Q: The target is a bacterial antitoxin, possibly just one domain of it: MQVDAINIDPEILSGTPVFKGTRVAVKTLFDYIGTGESLKDFLQDFPSVQEKQALDVLQFAGRVVVSEKILLDENSAR

The starting binder is an antibody Fv with these heavy (HC) and light (LC) chains: VH: QVQLVQSGAEVKKPGASVKVSCKASGYSLRVSYMHWVRQAPGQGLEWMGYIYELEDEIKYNEKFKGKATMTSDTSASTAYMELSSLRSDDTAVYYCARQVQPKMAFPYWGQGTTVTVSS VL: DIVMTQSPSTLSASVGDRVTITCKASQSISDDLAWYQQKPGKAPKLLISDASTLESGVPSRFSGSGSGTEFTLTISSLQPDDFATYFCQQYKSSEATFGQGTKLEIK

A model of the two together, with the target as the first chain:
């Protein structure tokens, strides 16, 4: 699954990844979820972001995090 | 919804200190930037700095380094700004303001706290 | 430091007038500019974000334009409630800076 919900444009937040069609950084979603805030609270604070966009990003990140290739690389001695 | 309620007006003598509080409700203090803005009598708005609790990030306007100390207590949902070694030119209204994300405007402001420094 | 310069400092106008307030940045800030209204004894109220986006609940007689280094706030038909001080603010950098303000007074 490719994440069509993400846009990277040098003119938007200096090229920070944002939700497509918005100025909302993708990092902000993870700041909310990672501290125990709900997806509902995030969407209320950032109404320009659609629920599908947020869910697509969360699903992509979940696939990346549980990837055996990535987990093995992160645990490698240097 | 989002509300920022600041502590009441203070009258202080030169050399004293004051600690202004800003109690946040309707959101988690940890996931937003809390800014402090000063307005001297009859003057414009002057940015003092921000605190971002999630990443232990504090940034001061150079003008206020050593004068202002910003802290927060997430369990009390309260941000603080302490001014030390008060002088008469520290007399101003001090605002807290919430920025939901970097490079966005400040949609939420506290009502302001008047600090008067007089002999 | 990004310096924000507003003009004019004071503007006298009558109800029904069209008024324009200008804000200049010392370097390009793209569209990272807000306009605030402040009445005596009150906190600033956000009117316009991202140079031209009208905030919810703000009357449509307010509009913003510009990009880069020059920005304008326009009130198309001044109402009694609009007599206040107006500030621009940049947020391109993490060190936000404000214009000095424009006091809009009844003529």
């Amino acid at each position: 699954m490719q994440v069509d919900a993400i846009n990277i444009d040098p003119e938007i937040l200096s090229g920070t990844p944002v939700f497509k069609g918005t100025r909302v950084a993708v990092k902000t979603l993870f700041d909310y979820i990672g501290t125990g805030e709900s997806l509902k609270d995030f969407l209320q604070d950032f109404p320009s972001v659609q629920e599908k966009q947020a869910l697509d990003v969360l699903q992509f990140a979940g696939r990346v995090v549980v990837s055996e290739k990535i987990l093995l690389d992160e645990n490698s001695a240097r | 919804q989002v509300q920022l309620v600041q502590s009441g007006a203070e009258v202080k003598k030169p050399g004293a200190s004051v600690k202004v509080s800003c109690k946040a409700s309707g959101y988690s203090l940890r996931v937003s930037y809390m800014h402090w803005v000063r307005q001297a009598p009859g003057q414009g708005l002057e940015w003092m700095g921000y605190i971002y609790e999630l990443e232990d990030e504090i940034k001061y306007n150079e003008k206020f380094k050593g004068k202002a100390t910003m802290t927060s207590d997430t369990s009390a949902s309260t941000a603080y700004m302490e001014l030390s070694s008060l002088r008469s030119d520290d007399t101003a209204v001090y605002y807290c303001a919430r920025q939901v994300q970097p490079k966005m405007a400040f949609p939420y402001w506290g009502q302001g706290t008047t600090v008067t420094v007089s002999s | 430091d990004i310096v924000m310069t507003q003009s004019p400092s004071t503007l006298s106008a009558s109800v029904g007038d069209r008024v324009t307030i200008t804000c200049k940045a010392s370097q390009s800030i793209s569209d990272d500019l807000a306009w605030y209204q402040q009445k005596p004894g009150k906190a600033p109220k956000l009117l316009i974000s991202d140079a031209s986006t009208l905030e919810s609940g703000v009357p449509s007689r307010f509009s913003g334009s510009g990009s880069g280094t020059e920005f304008t706030l326009t009130i198309s038909s001044l109402q009694p409630d609009d007599f206040a001080t107006y500030f621009c603010q940049q947020y391109k950098s993490s060190e936000a800076t404000f214009g000095q303000g424009t006091k809009l007074e009844i003529k």

How does it sit on the target?

A: It has no reliable placement, so its contacts can't be assigned. All structures here are modeled, and the binding outcomes are predictions drawn from them rather than measurements. Residues are numbered sequentially along each chain, not by an antibody scheme. Each variant is compared with the baseline, meaning the best design so far.

Q: What does HC V31→L do in CDR-H1?

A: Predicted binding is essentially unchanged. Leucine keeps the hydrophobic character of valine and adds one carbon. Neither version settles into a dependable pose, and the starting design remains the baseline.

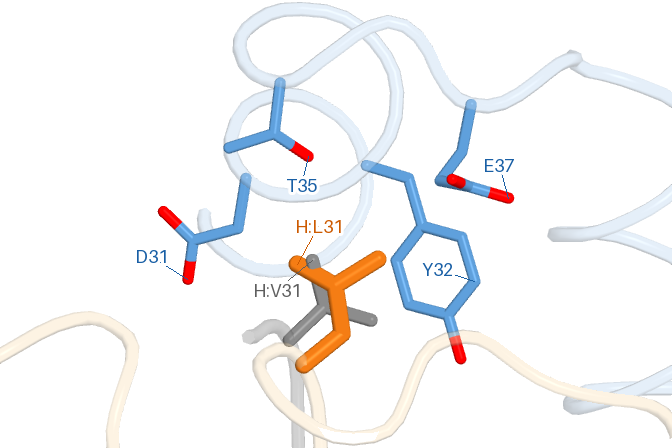
HC V31→L with target D31, Y32, T35 and E37, showing the old side chain in gray, the new one in orange and target residues in blue. Throughout, dashed lines are the polar contacts of just the one model drawn; the description keeps to bonds found in a majority of the models.

Q: And HC Q101→W, in CDR-H3?

A: That variant ranks lower. A flexible amide that can donate and accept hydrogen bonds gives way to a bulky aromatic ring system. With the placement uncertain before and after, no particular contact explains the drop.

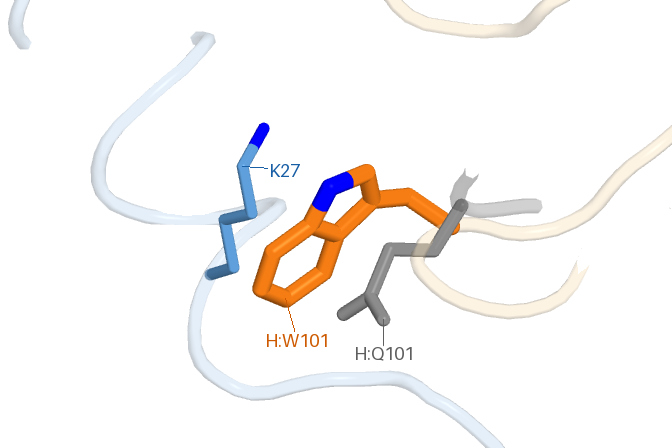
HC Q101→W near target K27, with the old binder laid onto the new pose.

Q: How does HC L54→G fare in CDR-H2?

A: It comes out behind in the prediction. Glycine removes a hydrophobic side chain and loosens the backbone. Either could matter, but there is no trustworthy pose to tell them apart.

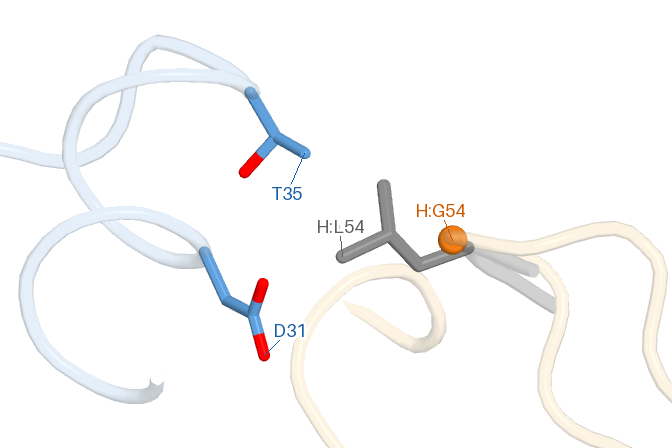
HC L54→G with target D31 and T35.

Q: What about HC R98→N, at the base of CDR-H3?

A: The calculation disfavors it. Asparagine is still polar but lacks arginine's reach and positive charge, so one of those properties may be useful here. The binder's position is still unresolved, and R98 stays.

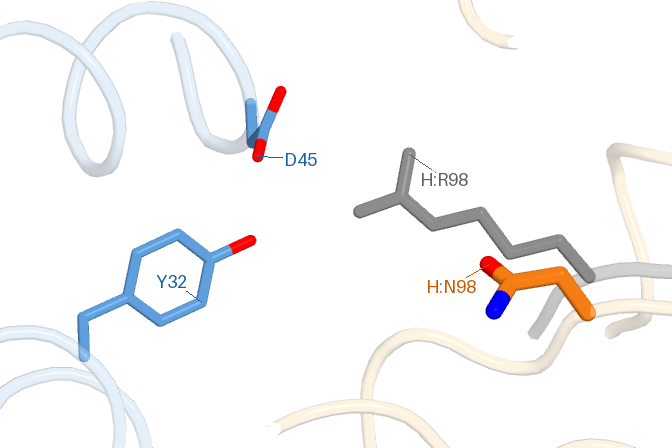
HC R98→N with target Y32 and D45.

Q: What happens with HC Q101→Y?

A: Predicted binding is reduced. Tyrosine can form hydrogen bonds, but from the tip of a rigid ring. Taken with tryptophan, this suggests that aromatics suit the position poorly, though no reliable contacts show why.

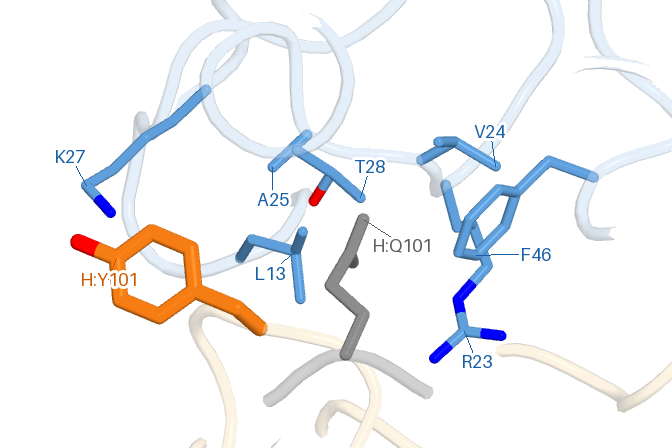
HC Q101→Y among target L13, R23, V24, A25, K27, T28 and F46.

Q: And HC S28→T, in CDR-H1?

A: It ranks about level with the baseline. Threonine retains the hydroxyl and adds a methyl group, a modest change that leaves the pose undetermined. The edit isn't kept.

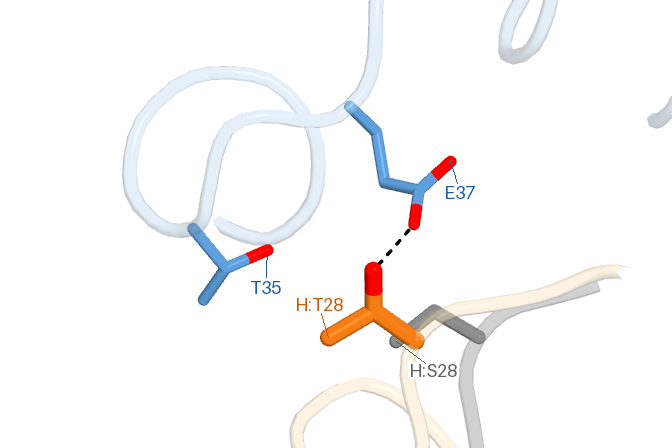
HC S28→T with target T35 and E37.

Q: How does HC Q101→D compare?

A: This variant is disfavored by the calculation. Aspartate is shorter than glutamine, negatively charged, and without a side-chain hydrogen bond donor. Neither complex is defined well enough to say which difference counts.

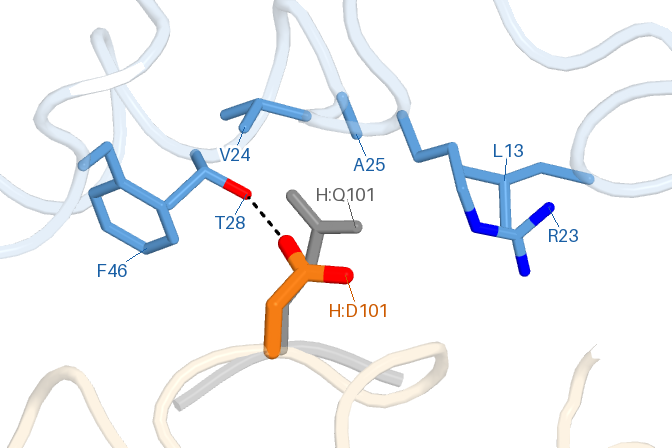
HC Q101→D among target L13, R23, V24, A25, T28 and F46.

Q: What comes of HC S28→N?

A: Predicted binding stays about the same, again without a clear placement. Serine, threonine and asparagine are all small and polar, and they seem interchangeable in this background. The baseline keeps serine.

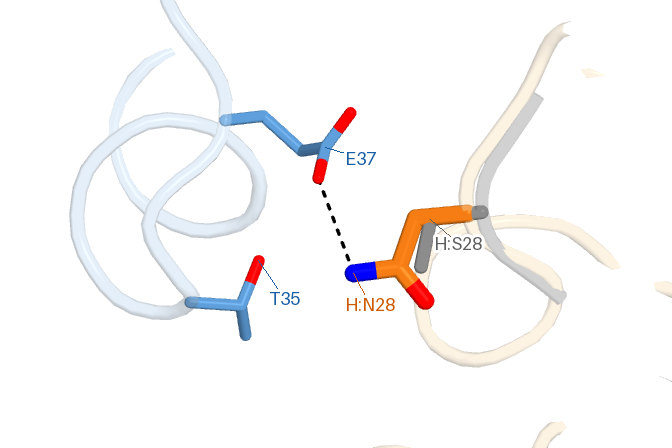
HC S28→N with target T35 and E37.

Q: And HC Q101→I?

A: It ranks lower. Isoleucine is branched and nonpolar, so aromatic, acidic and aliphatic replacements all trail glutamine. That hints at a need for its particular shape or amide group, although the uncertain poses can't confirm it.

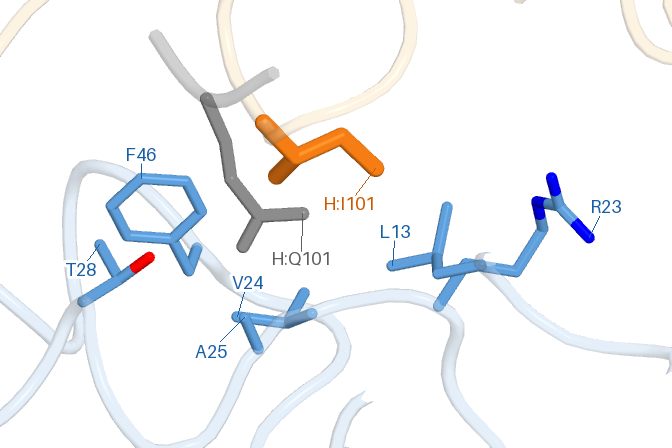
HC Q101→I among target L13, R23, V24, A25, T28 and F46.

Q: What does HC K103→G do in CDR-H3?

A: Predicted binding is improved, and this variant becomes the baseline. The binder now takes a credible pose, in which HC G103 just grazes target loop residues L13 and R23.

Glycine offers so little contact that the benefit probably comes from what it removes or permits. A long, positive lysine may be unwelcome near target R23, or glycine may let CDR-H3 bend into a shape that fits.

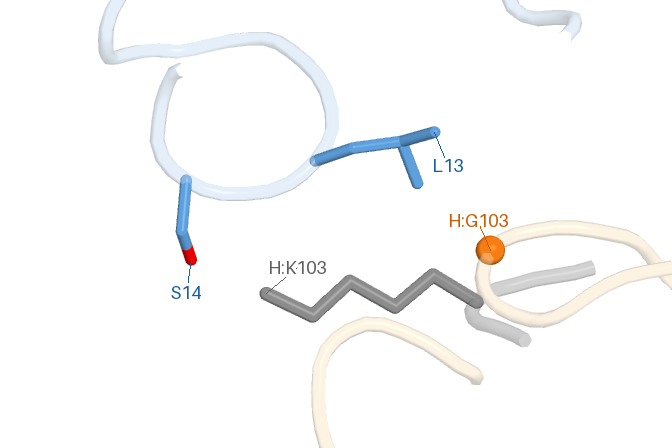
HC K103→G with target L13 and S14.

Q: With G103 in place, how does HC Q101→D fare?

A: It comes out far behind in the prediction. In the baseline, HC Q101 hydrogen-bonds to the backbone of target R23 and A25 and also to T28, while nestling against V24, A25 and F46. With aspartate, the binder no longer has a dependable pose at all.

The likely reading is that glutamine's length and neutral amide together match this site. That would also fit the earlier results for tryptophan, tyrosine and isoleucine, none of which can reproduce its hydrogen-bonding geometry.

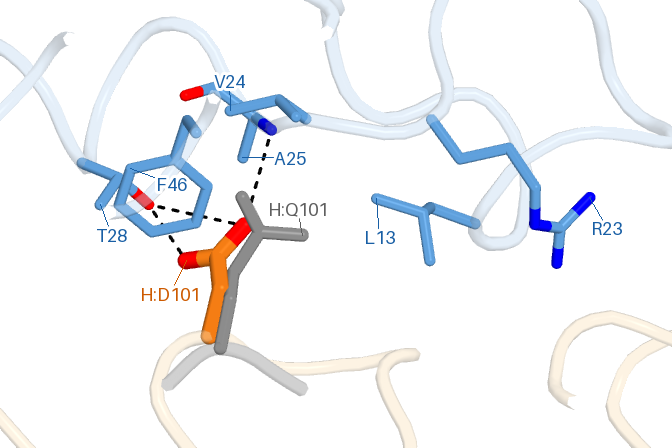
HC Q101→D surrounded by target L13, R23, V24, A25, T28 and F46.

Q: What about the neighboring position, HC P102→L?

A: The ranking hardly moves. Proline only brushes target L13, and leucine does the same. The larger side chain finds no extra surface to cover, and P102 stays in the baseline.

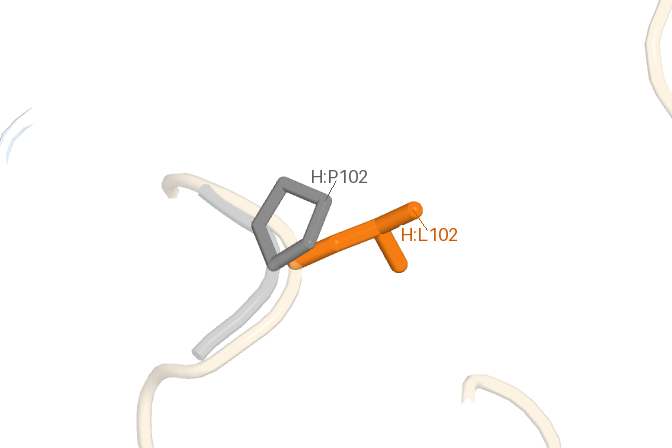
HC P102→L, with no target residue close enough to be drawn.

Q: And HC P102→M?

A: Predicted binding is effectively unchanged here too, so the edit isn't adopted. Flexible methionine makes the same glancing contact with target L13. The position appears peripheral, and the loop doesn't seem to depend on proline's rigidity.

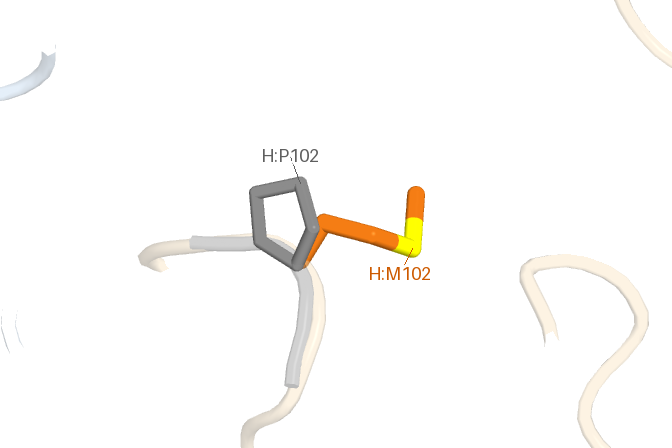
HC P102→M, with no target residue within drawing distance.

Q: How does HC V31→Y turn out?

A: The calculation strongly disfavors it. HC V31 rests against target Y32 and T35, both helical, and E37 in a loop. With tyrosine, the binder loses its well-defined placement. A compact hydrophobic group appears to fit here, whereas a large ring probably crowds the site. Leucine's neutral result is compatible with that, though it comes from a background with no settled pose.

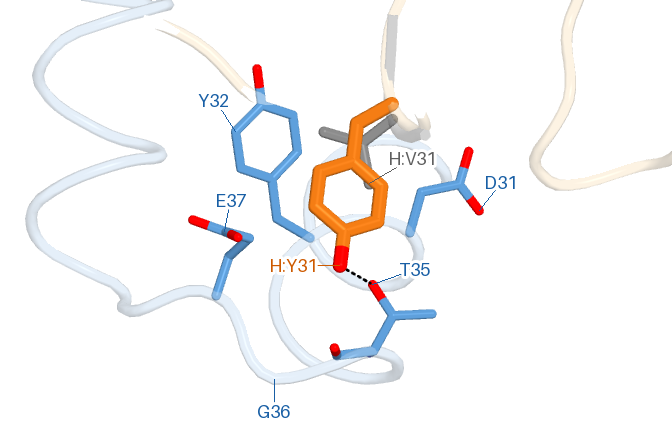
HC V31→Y with target D31, Y32, T35, G36 and E37.

Q: What is the effect of HC R98→S?

A: Predicted binding is reduced. HC R98 forms a salt bridge with target D45 and a hydrogen bond to target Y32, while serine keeps no consistent contact. HC V31 also changes partners, gaining packing against target D31 and losing it against E37.

Serine and asparagine both fall short at this position, which suggests that it needs a long, positive side chain to reach the target's carboxylate.

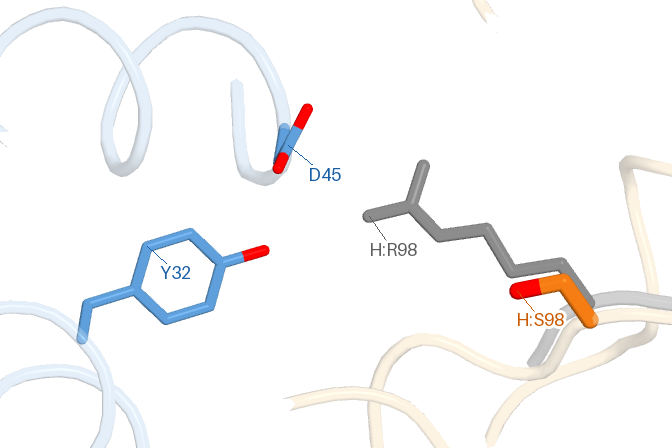
HC R98→S with target Y32 and D45.

Q: And HC L54→Y?

A: It comes out roughly even, and leucine stays. Both side chains lie against D31 and T35 on the target helix. Elsewhere, the hydrogen bond from HC S28 to target E37 is lost. Given the earlier glycine result, position 54 seems to need some bulk to cover the helix, with either an aliphatic or an aromatic group serving.

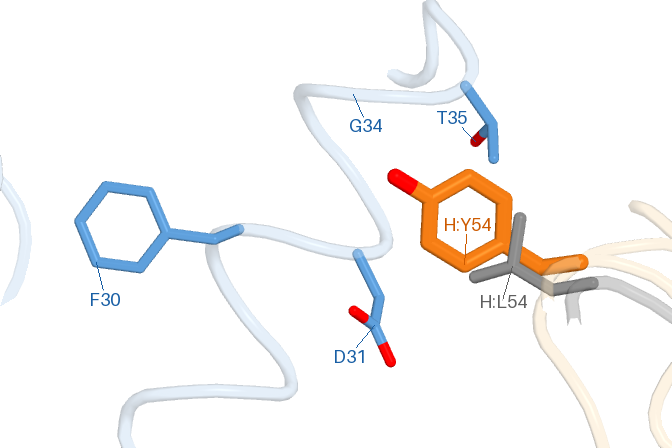
HC L54→Y with target F30, D31, G34 and T35.

Q: What does HC V100→L do in CDR-H3?

A: It ranks far higher and becomes the baseline. Valine packs against target F46 alone, whereas leucine reaches both F46 and D45. Its extra carbon and more distant branch point plausibly let it cover this patch more fully. The hydrogen bond between HC S28 and target E37 disappears here as well, so that bond looks dispensable.

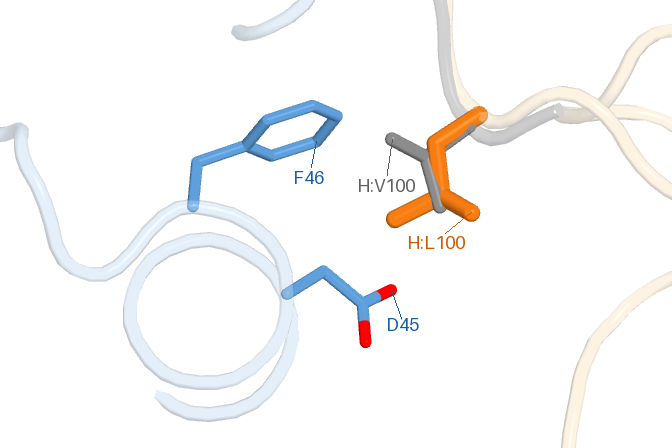
HC V100→L with target D45 and F46.

Q: Which design is best overall?

A: The one carrying HC K103→G and HC V100→L, with the LC unchanged. It comes out far ahead of the start in the prediction, and its modeled interface is moderately confident.

Its sequences are: VH: QVQLVQSGAEVKKPGASVKVSCKASGYSLRVSYMHWVRQAPGQGLEWMGYIYELEDEIKYNEKFKGKATMTSDTSASTAYMELSSLRSDDTAVYYCARQLQPGMAFPYWGQGTTVTVSS VL: DIVMTQSPSTLSASVGDRVTITCKASQSISDDLAWYQQKPGKAPKLLISDASTLESGVPSRFSGSGSGTEFTLTISSLQPDDFATYFCQQYKSSEATFGQGTKLEIK

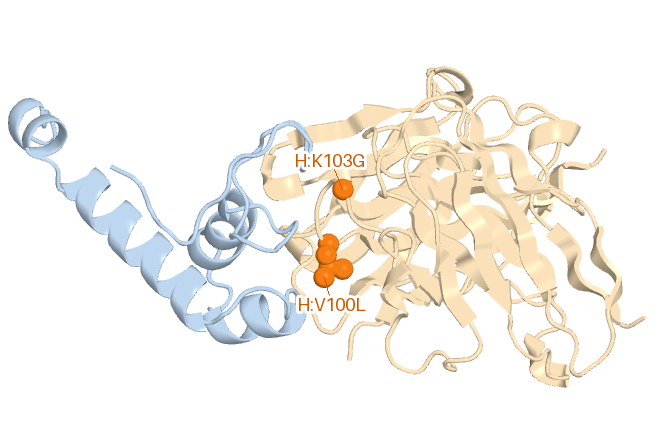
The whole final complex, with the target in pale blue, the binder in pale orange and the changes from the start, HC K103→G and V100→L, as orange spheres.

Q: So what does this target want from a binder?

A: The predictions favor an interface centered on CDR-H3. HC L100, Q101 and M104 gather around target F46, with Q101 and M104 also against target V24. Leucine is much preferred to valine at HC 100, and glutamine at HC 101 adds hydrogen bonds to the target backbone and T28. Arginine at HC 98 pairs with target D45, and glycine is preferred to lysine at HC 103.

Along the target helix, the calculation favors a compact hydrophobic residue at HC 31, against target Y32 and T35, and a substantial side chain at HC 54, against target D31 and T35.

Polar contacts complete the modeled interface. HC Y52 hydrogen-bonds to target D31, and HC E55 forms a salt bridge with target K27, although it also lies near the like-charged target D31. Target R23 makes salt bridges with LC D31 and LC D32 and touches LC D50. No variant tests these binder residues or HC M104, so their importance is inferred from the pose alone.

HC 28 tolerates other small polar residues, at least in the starting background, and HC 102 accepts leucine or methionine, with no predicted gain at either. The predictions argue against replacing HC Q101, putting a short neutral residue at HC 98, placing tyrosine at HC 31, or stripping HC 54 down to glycine.